Nanobody variants against a DUF3572 domain-containing protein

The starting design is a nanobody that sits against a mostly helical surface of its target, a DUF3572 domain-containing protein from Alphaproteobacteria. All structures and binding outcomes here are computed, not measured.

Target sequence: MPPAESNPANLRGGHSENRTVTALNALVWTLEDPARAKRLLDLTGLTPDALRAGAGDAHVLGALLDFLAAHEPDLIACAEAIGVSPGDLIRVRDALTSGGHEG

Starting nanobody: QVQLQESGGGLVQAGGSLRLSCAASGFTSTIKLIGWYRQAPGKEREFVAAILIFGLIVYADSVKGRFTISRDNAKNTVYLQMNSLKPEDTAVYYCAANAIPRGQAQEYWGQGTQVTVSS

The two are predicted to dock like this:
Amino acid sequence: MPPAESNPANLRGGHSENRTVTALNALVWTLEDPARAKRLLDLTGLTPDALRAGAGDAHVLGALLDFLAAHEPDLIACAEAIGVSPGDLIRVRDALTSGGHEG
Amino acid sequence: QVQLQESGGGLVQAGGSLRLSCAASGFTSTIKLIGWYRQAPGKEREFVAAILIFGLIVYADSVKGRFTISRDNAKNTVYLQMNSLKPEDTAVYYCAANAIPRGQAQEYWGQGTQVTVSS
Repeated sequence: MPPAESNPANLRGGHSENRTVTALNALVWTLEDPARAKRLLDLTGLTPDALRAGAGDAHVLGALLDFLAAHEPDLIACAEAIGVSPGDLIRVRDALTSGGHEG
Repeated sequence: QVQLQESGGGLVQAGGSLRLSCAASGFTSTIKLIGWYRQAPGKEREFVAAILIFGLIVYADSVKGRFTISRDNAKNTVYLQMNSLKPEDTAVYYCAANAIPRGQAQEYWGQGTQVTVSS
């Protein structure tokens, strides 16, 4: 375990490094179910190659979180599975889409 | 339970290379995301690189093109090949994994390995 100030249990979804990891965990959860993964690709227009090439890009992770936010049961299930609140996922989504405007 | 052990850190001249290793043991089949973070003195810890399911690989912008993450599944080991190293890469590098060993998401961290890049 790293030093307490470098990884306290209460930093989930709150800081910039946690936001990227939270979005990546949400991506993993979405891709683990084939039906959910297909809906993600269908609704976002992402191809498997585009997802593979850009999984860490703000626009890809933003599209993922938009997909989850659009269907509350998936949003809630994802949040529970990865150990955050649905509100945390919404805050991460907002940060990823707002970061493009701030740059 | 998942245990992570880093190795391979050290002192290197700018422009040089190092390869970090992270050996995973325990319930390693439950790992869904594994990768590297780093923390320089007085700075926040930052994401470096990770391997996700389906072979998806993610890099921080600051290391793209210079660092390569890879995995040897037979050895349950993740590597970070760091090339063209710069003084600003100086940090403690941590291996970390997100896993679900008993149906509950958990985060596991190694102890860290120091990388120092001299100019």

Numbering runs sequentially along each chain and follows no antibody scheme. The binder's CDR2 loop lays L52, I53, F54, L56 and V58 across a largely hydrophobic patch that includes target L24, V28, L31, R52 and A55. In CDR1, L33 also meets target L24, and K32 forms a salt bridge with target E32. In CDR3, N98 rests on target N25 and A105 on target I82. The framework contributes too, including a salt bridge from binder K64 to target D57. Each design below is made from, and compared with, the best design so far, initially this one.

Does I57Q make the binder–target association less stable? Yes, association is predicted to become less stable. Binder I57, in CDR2, only grazes target R52, and the glutamine variant cannot be placed reliably on the target. So light a contact does not explain the loss, though isoleucine may help hold the loop in shape.

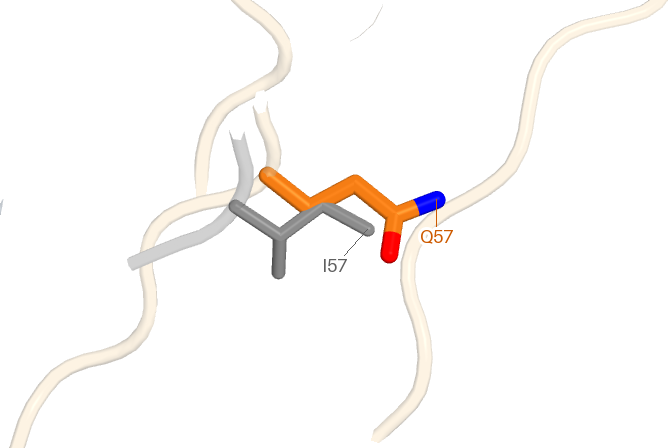
I57Q, with the old side chain gray and the new one orange; target residues, blue in these close-ups, are too distant to appear here. Dashes in these pictures mark polar contacts in a single prediction; a bond that most other predictions lack is treated as absent in the text.

Does binding get worse or better with L33I/A105V? Most likely neither, by prediction. The pose shifts, and in CDR1, I33 reaches target N25 and V28 as well as the L24 that leucine touches. In CDR3, V105 rests on target I82 just as alanine does. The extra contacts bring no evident benefit, and the starting design stays.

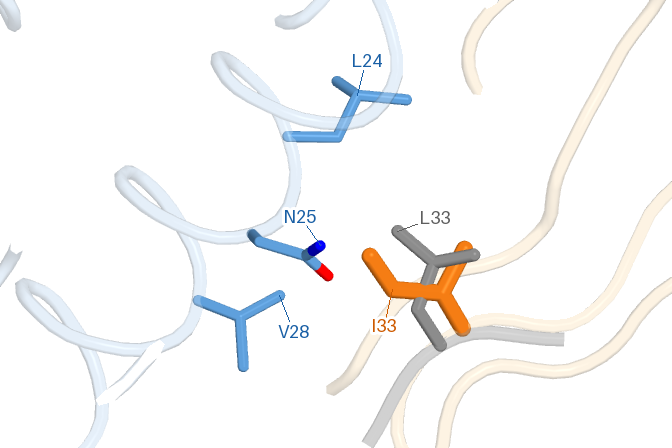
L33I beside target L24, N25 and V28.

In which direction does L52I/F54V shift affinity? Downward; predicted affinity drops sharply. Before these CDR2 edits, L52 lies against target L24 and V28, while F54 covers target L31 and makes a backbone hydrogen bond to target R52. Afterward, no dependable pose emerges. Both replacements are hydrophobic but branch close to the backbone, suggesting that shape matters here, although neither can be blamed alone.

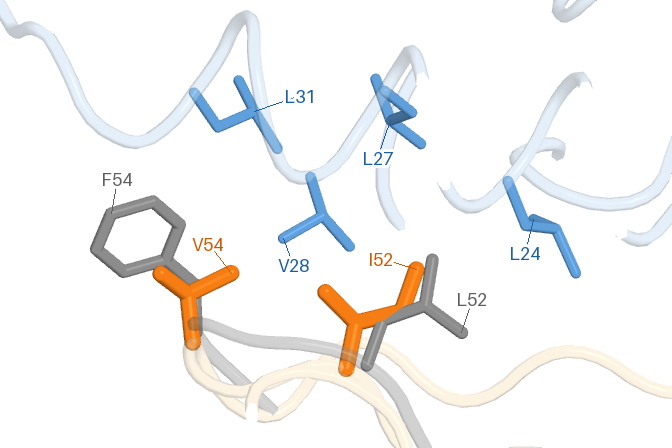
L52I/F54V with target L24, L27, V28 and L31.

Tighter or looser binding after L52Y/N98S? Much looser, the prediction says, and the binder's placement becomes uncertain. Tyrosine brings a bulky ring and a hydroxyl to where binder L52 meets the nonpolar target L24 and V28. Serine may be too short to reach target N25 as N98 does. Either edit could be responsible.

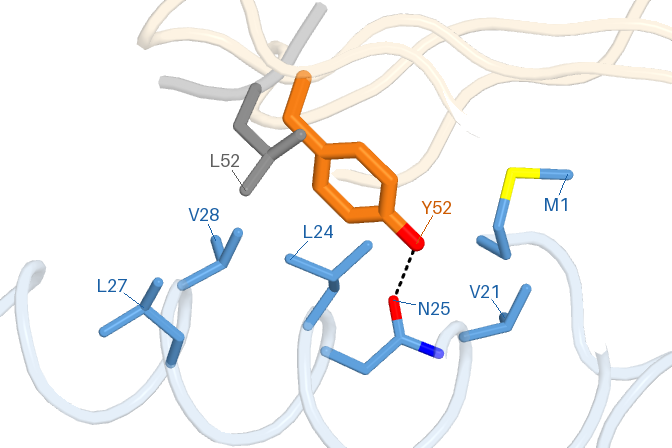
L52Y with target M1, V21, L24, N25, L27 and V28.

Does V58R make the association less stable? Yes, the modelled association is far less stable. Binder V58, in CDR2, nestles against target L24, A55 and G56, whereas the arginine variant has no trustworthy pose. A long, charged side chain probably cannot fit this close, nonpolar spot.

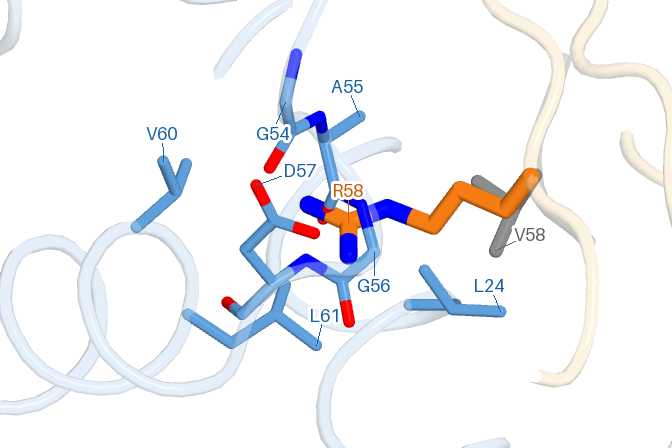
V58R laid onto the earlier design's pose, with target L24, G54, A55, G56, D57, V60 and L61.

Is binding worse or better with G55Y? Worse, as computed. Binder G55 lightly brushes target R52, and with tyrosine there the complex cannot be modelled with confidence. Glycine allows backbone angles that other residues resist, so CDR2 may need it in order to turn.

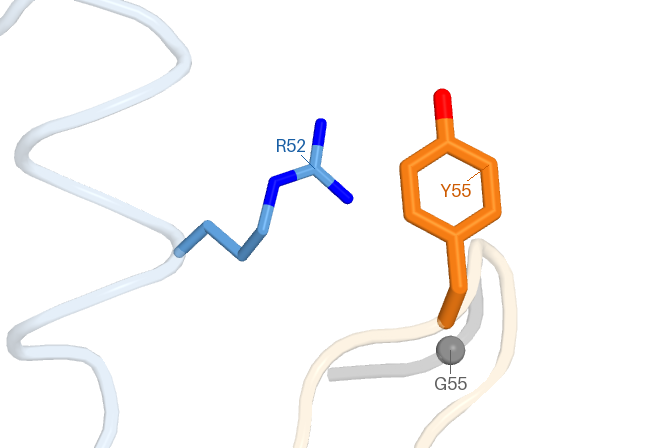
G55Y near target R52.

Which way does Q104L move affinity? Neither way; predicted affinity is about unchanged. Binder Q104, in CDR3, makes no lasting contact with the target, and leucine only skims target A81, probably burying too little surface to matter. The starting design remains the best design so far.

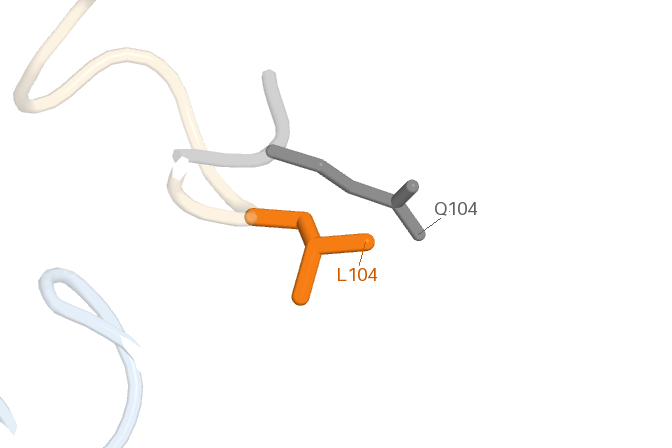
Q104L, with no target residue near enough to draw.

Tighter or looser binding after L56I/A105L? Tighter, by prediction. In CDR2, I56 leans on target R52 as leucine does. In CDR3, L105 keeps the contact with target I82 and adds a hydrogen bond between its backbone and that of target A81. Binder N98 also gains a hydrogen bond to target N25. The larger side chain may seat CDR3 more snugly, but the credit belongs to the pair. Both edits carry forward into the new best design so far.

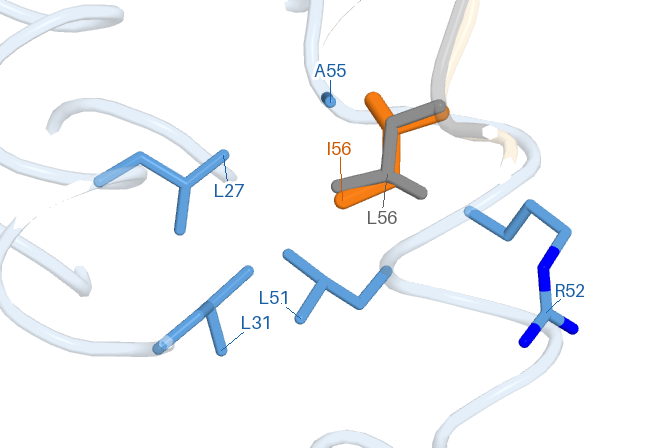
L56I among target L27, L31, L51, R52 and A55.

Does F54W/I56V make the association less stable? Yes, it is expected to be less stable. Where F54 rests on target L31, tryptophan spreads over target L27, L31, R52 and A55 and still hydrogen-bonds to R52. Binder position 56 moves from target R52 to A53. As the pose shifts, binder I100 picks up target V28 and W29, but L52 loses target V28 and V58 loses target A55. The new contacts may come at the expense of the overall CDR2 fit.

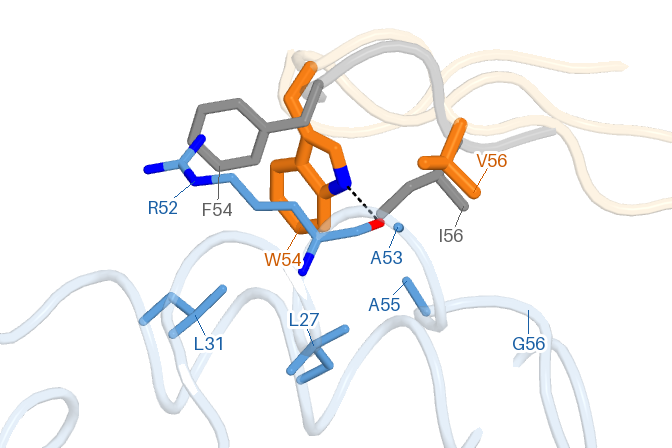
F54W/I56V, with the old binder laid onto the new pose, beside target L27, L31, R52, A53, A55 and G56.

Does binding get worse or better with K32H/G103M? Much worse, according to the prediction. H32 still touches target V28 and E32, but a hydrogen bond replaces lysine's salt bridge to E32. In CDR3, G103 hardly reaches target A81, and methionine only brushes target E80 and A81. Since histidine is mostly uncharged, the lost charge pair is a plausible cause, though that edit is not tested alone.

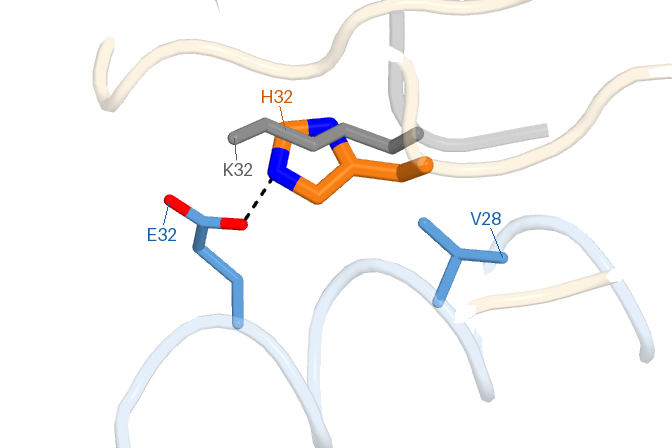
K32H with target V28 and E32.

In which direction does Q104R/Q106T shift affinity? Neither; computed affinity stays about level. Arginine turns Q104's faint contact with target E80 and A81 into a salt bridge with E80, while CDR3 position 106 has no persistent contact as either residue. A salt bridge at the rim may barely repay the cost of drawing its charges away from water. Neither edit is kept.

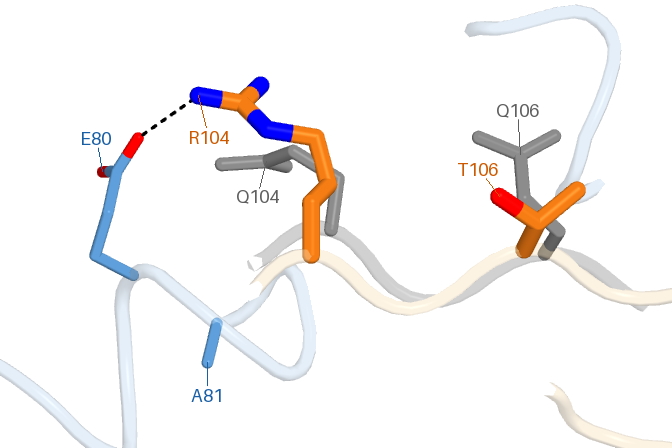
Q104R/Q106T with target E80 and A81.

Tighter or looser binding after L52F? Far looser, as modelled. Leucine touches both target L24 and V28, but phenylalanine keeps only L24, and the binder shifts. Binder K32 no longer presses against target E32, V58 leaves target L24, and I56 trades target R52 for L24, while F54 settles onto target R52. The ring seems too bulky for this site, displacing its neighbours.

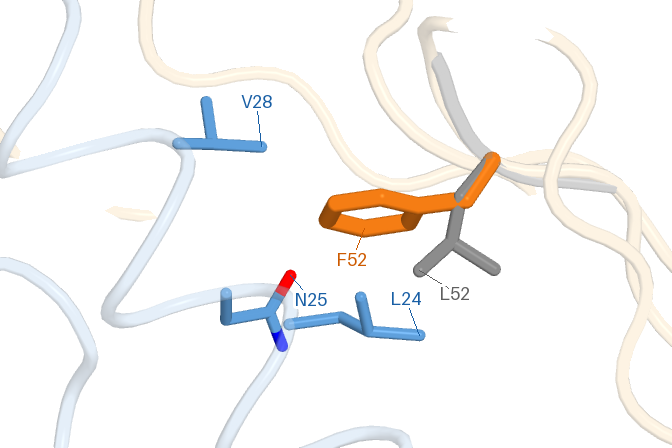
L52F, with the old binder laid onto the new pose, beside target L24, N25 and V28.

Does F54I make the association less stable? Yes, predicted stability falls steeply. Isoleucine only grazes target L31 and R52, giving up phenylalanine's close contact and backbone hydrogen bond. Elsewhere, binder L33 and I100 gain target V28, I56 gains target L51, and L52 loses target L24. The shorter, branched side chain probably cannot cover L31 as the ring does.

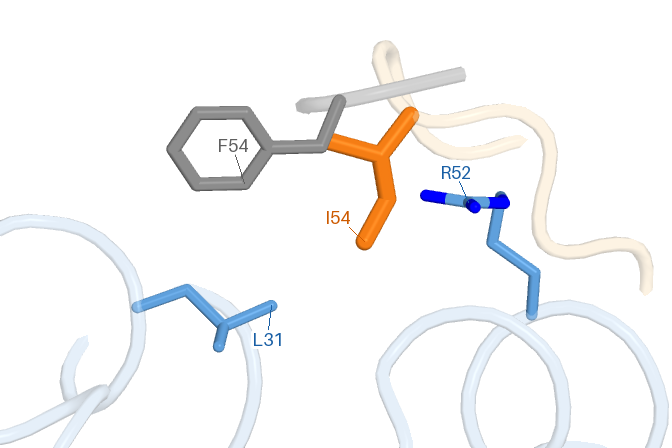
F54I beside target L31 and R52.

Is binding worse or better with Q106T alone? Neither, in the prediction. Glutamine and threonine both lack a consistent target contact here, so exchanging these polar side chains presumably leaves the interface undisturbed. The edit is not kept.

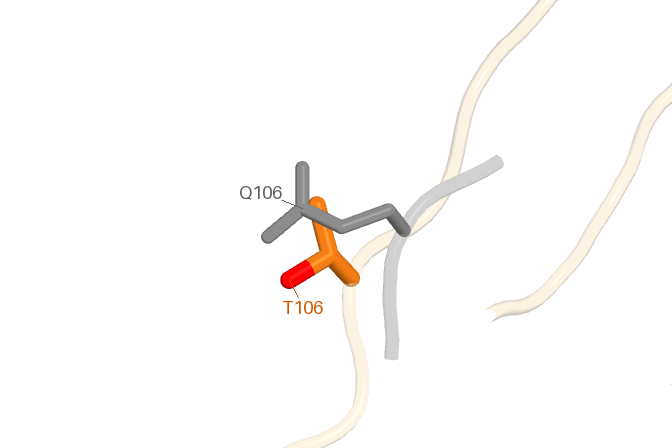
Q106T, with no target residue within drawing distance.

Which way does L33M move affinity? Upward; affinity is predicted to rise. Methionine meets target L24 as leucine does, so its own contacts do not explain the gain. Around it, binder I56 adds target L51 and I100 adds target W29, while L52 loses target L24. The flexible, unbranched side chain may let the surfaces settle together differently. L33M joins L56I/A105L in the best design so far.

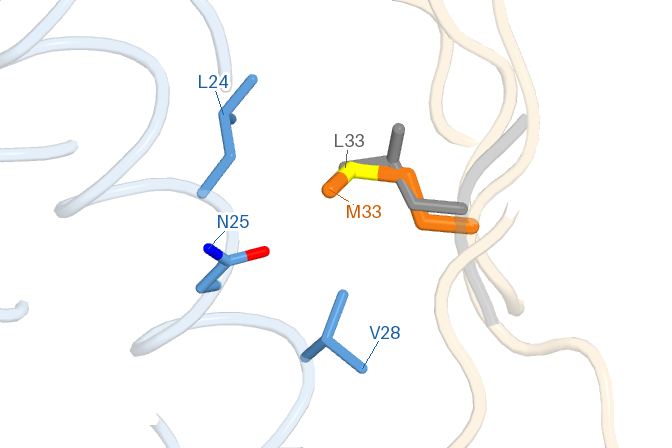
L33M with target L24, N25 and V28.

Tighter or looser binding after Q104L on this new background? Neither, really, as computed. Both glutamine and leucine only skim target E80 and A81, so a hydrophobic side chain seems to have little to grip. Q104 stays.

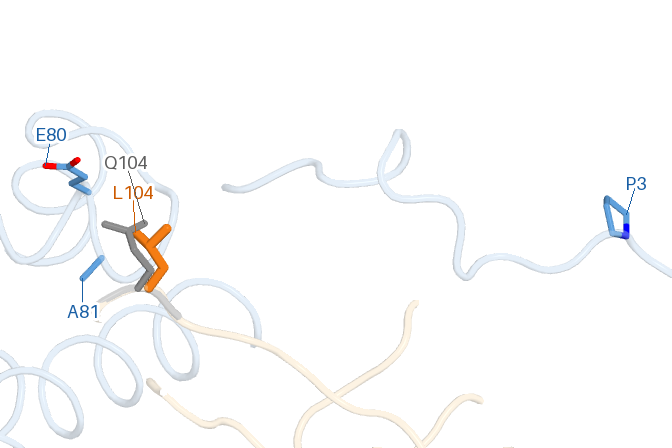
Q104L with target P3, E80 and A81.

Does G55I/N98Y make the association less stable? Yes, it is predicted to be much less stable, with no reliable placement of the binder. Isoleucine replaces the flexible CDR2 glycine beside target R52, and a large ring replaces the CDR3 amide that hydrogen-bonds to target N25. Loop strain, crowding or loss of that bond could each contribute.

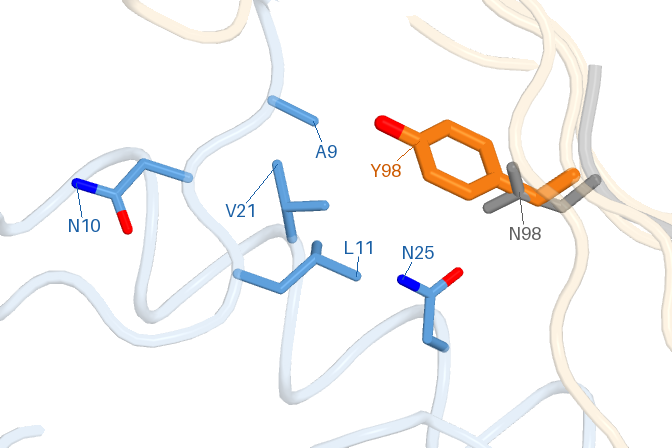
N98Y with target A9, N10, L11, V21 and N25.

Does binding get worse or better with V58H? It is expected to get far worse. Histidine keeps target L24 and G56, adds target T20 and hydrogen-bonds to target E17, but lacks valine's contact with target A55. Binder F47 loses target L24 as L52 regains it. As with arginine, a larger polar residue appears ill suited to this spot, even with a new hydrogen bond.

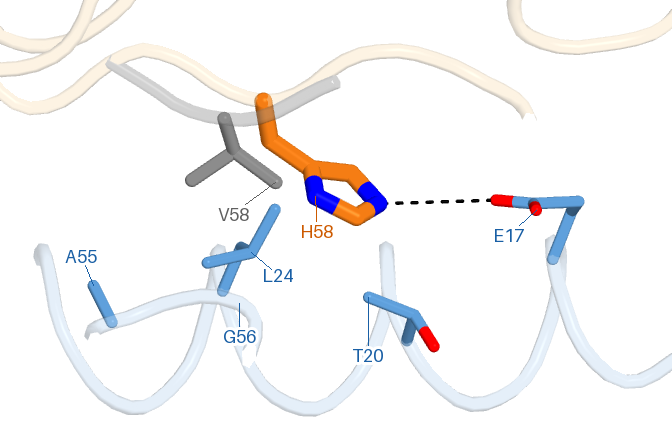
V58H among target E17, T20, L24, A55 and G56.

In which direction does I100F shift affinity? Upward; modelled affinity rises. In CDR3, I100 touches target W29, whereas phenylalanine lies against target V28, A81 and I82. Binder L52 also recovers target L24, and I53 recovers target V28. The ring plausibly links the central hydrophobic patch to the one beside binder L105, and the edit is kept.

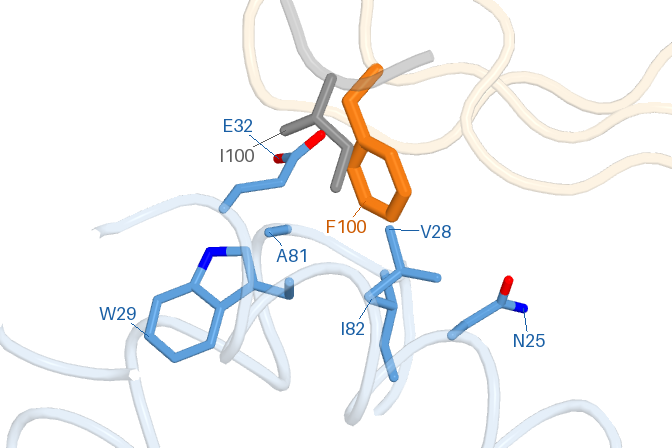
I100F with target N25, V28, W29, E32, A81 and I82.

The best design overall is L33M/L56I/I100F/A105L. It is predicted to bind far better than the starting design, and its interface is modelled with confidence.

Final nanobody: QVQLQESGGGLVQAGGSLRLSCAASGFTSTIKMIGWYRQAPGKEREFVAAILIFGIIVYADSVKGRFTISRDNAKNTVYLQMNSLKPEDTAVYYCAANAFPRGQLQEYWGQGTQVTVSS

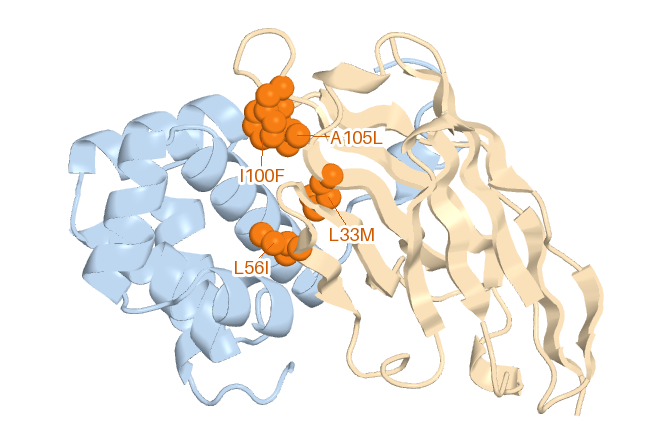
The whole final complex, with the target pale blue, the binder pale orange and the side chains that differ from the start as orange spheres.

Against this target, the predictions favor a closely fitted hydrophobic CDR2: leucine at binder position 52 on target L24 and V28, phenylalanine at 54 on target L31, and a small valine at 58 against target L24, A55 and G56. Binder I53 and I56 extend that surface, and G55 is best left alone. In CDR1 they favor flexible methionine at 33 and, probably, a positive lysine at 32 facing target E32. In CDR3 they favor an aromatic ring at 100 spanning target V28, A81 and I82, accompanied by L105 on target I82 and N98 bonded to target N25. The final framework adds salt bridges from R45 to target E17 and from K64 to target D57, with Y37 and F47 on target V21.

The predictions argue against aromatic rings at binder position 52, short branched residues at 54, glutamine at 57, and large polar or charged residues at 58. The edits tried at 104 and 106 make little difference. An added contact seems worth having only when the central hydrophobic fit survives it.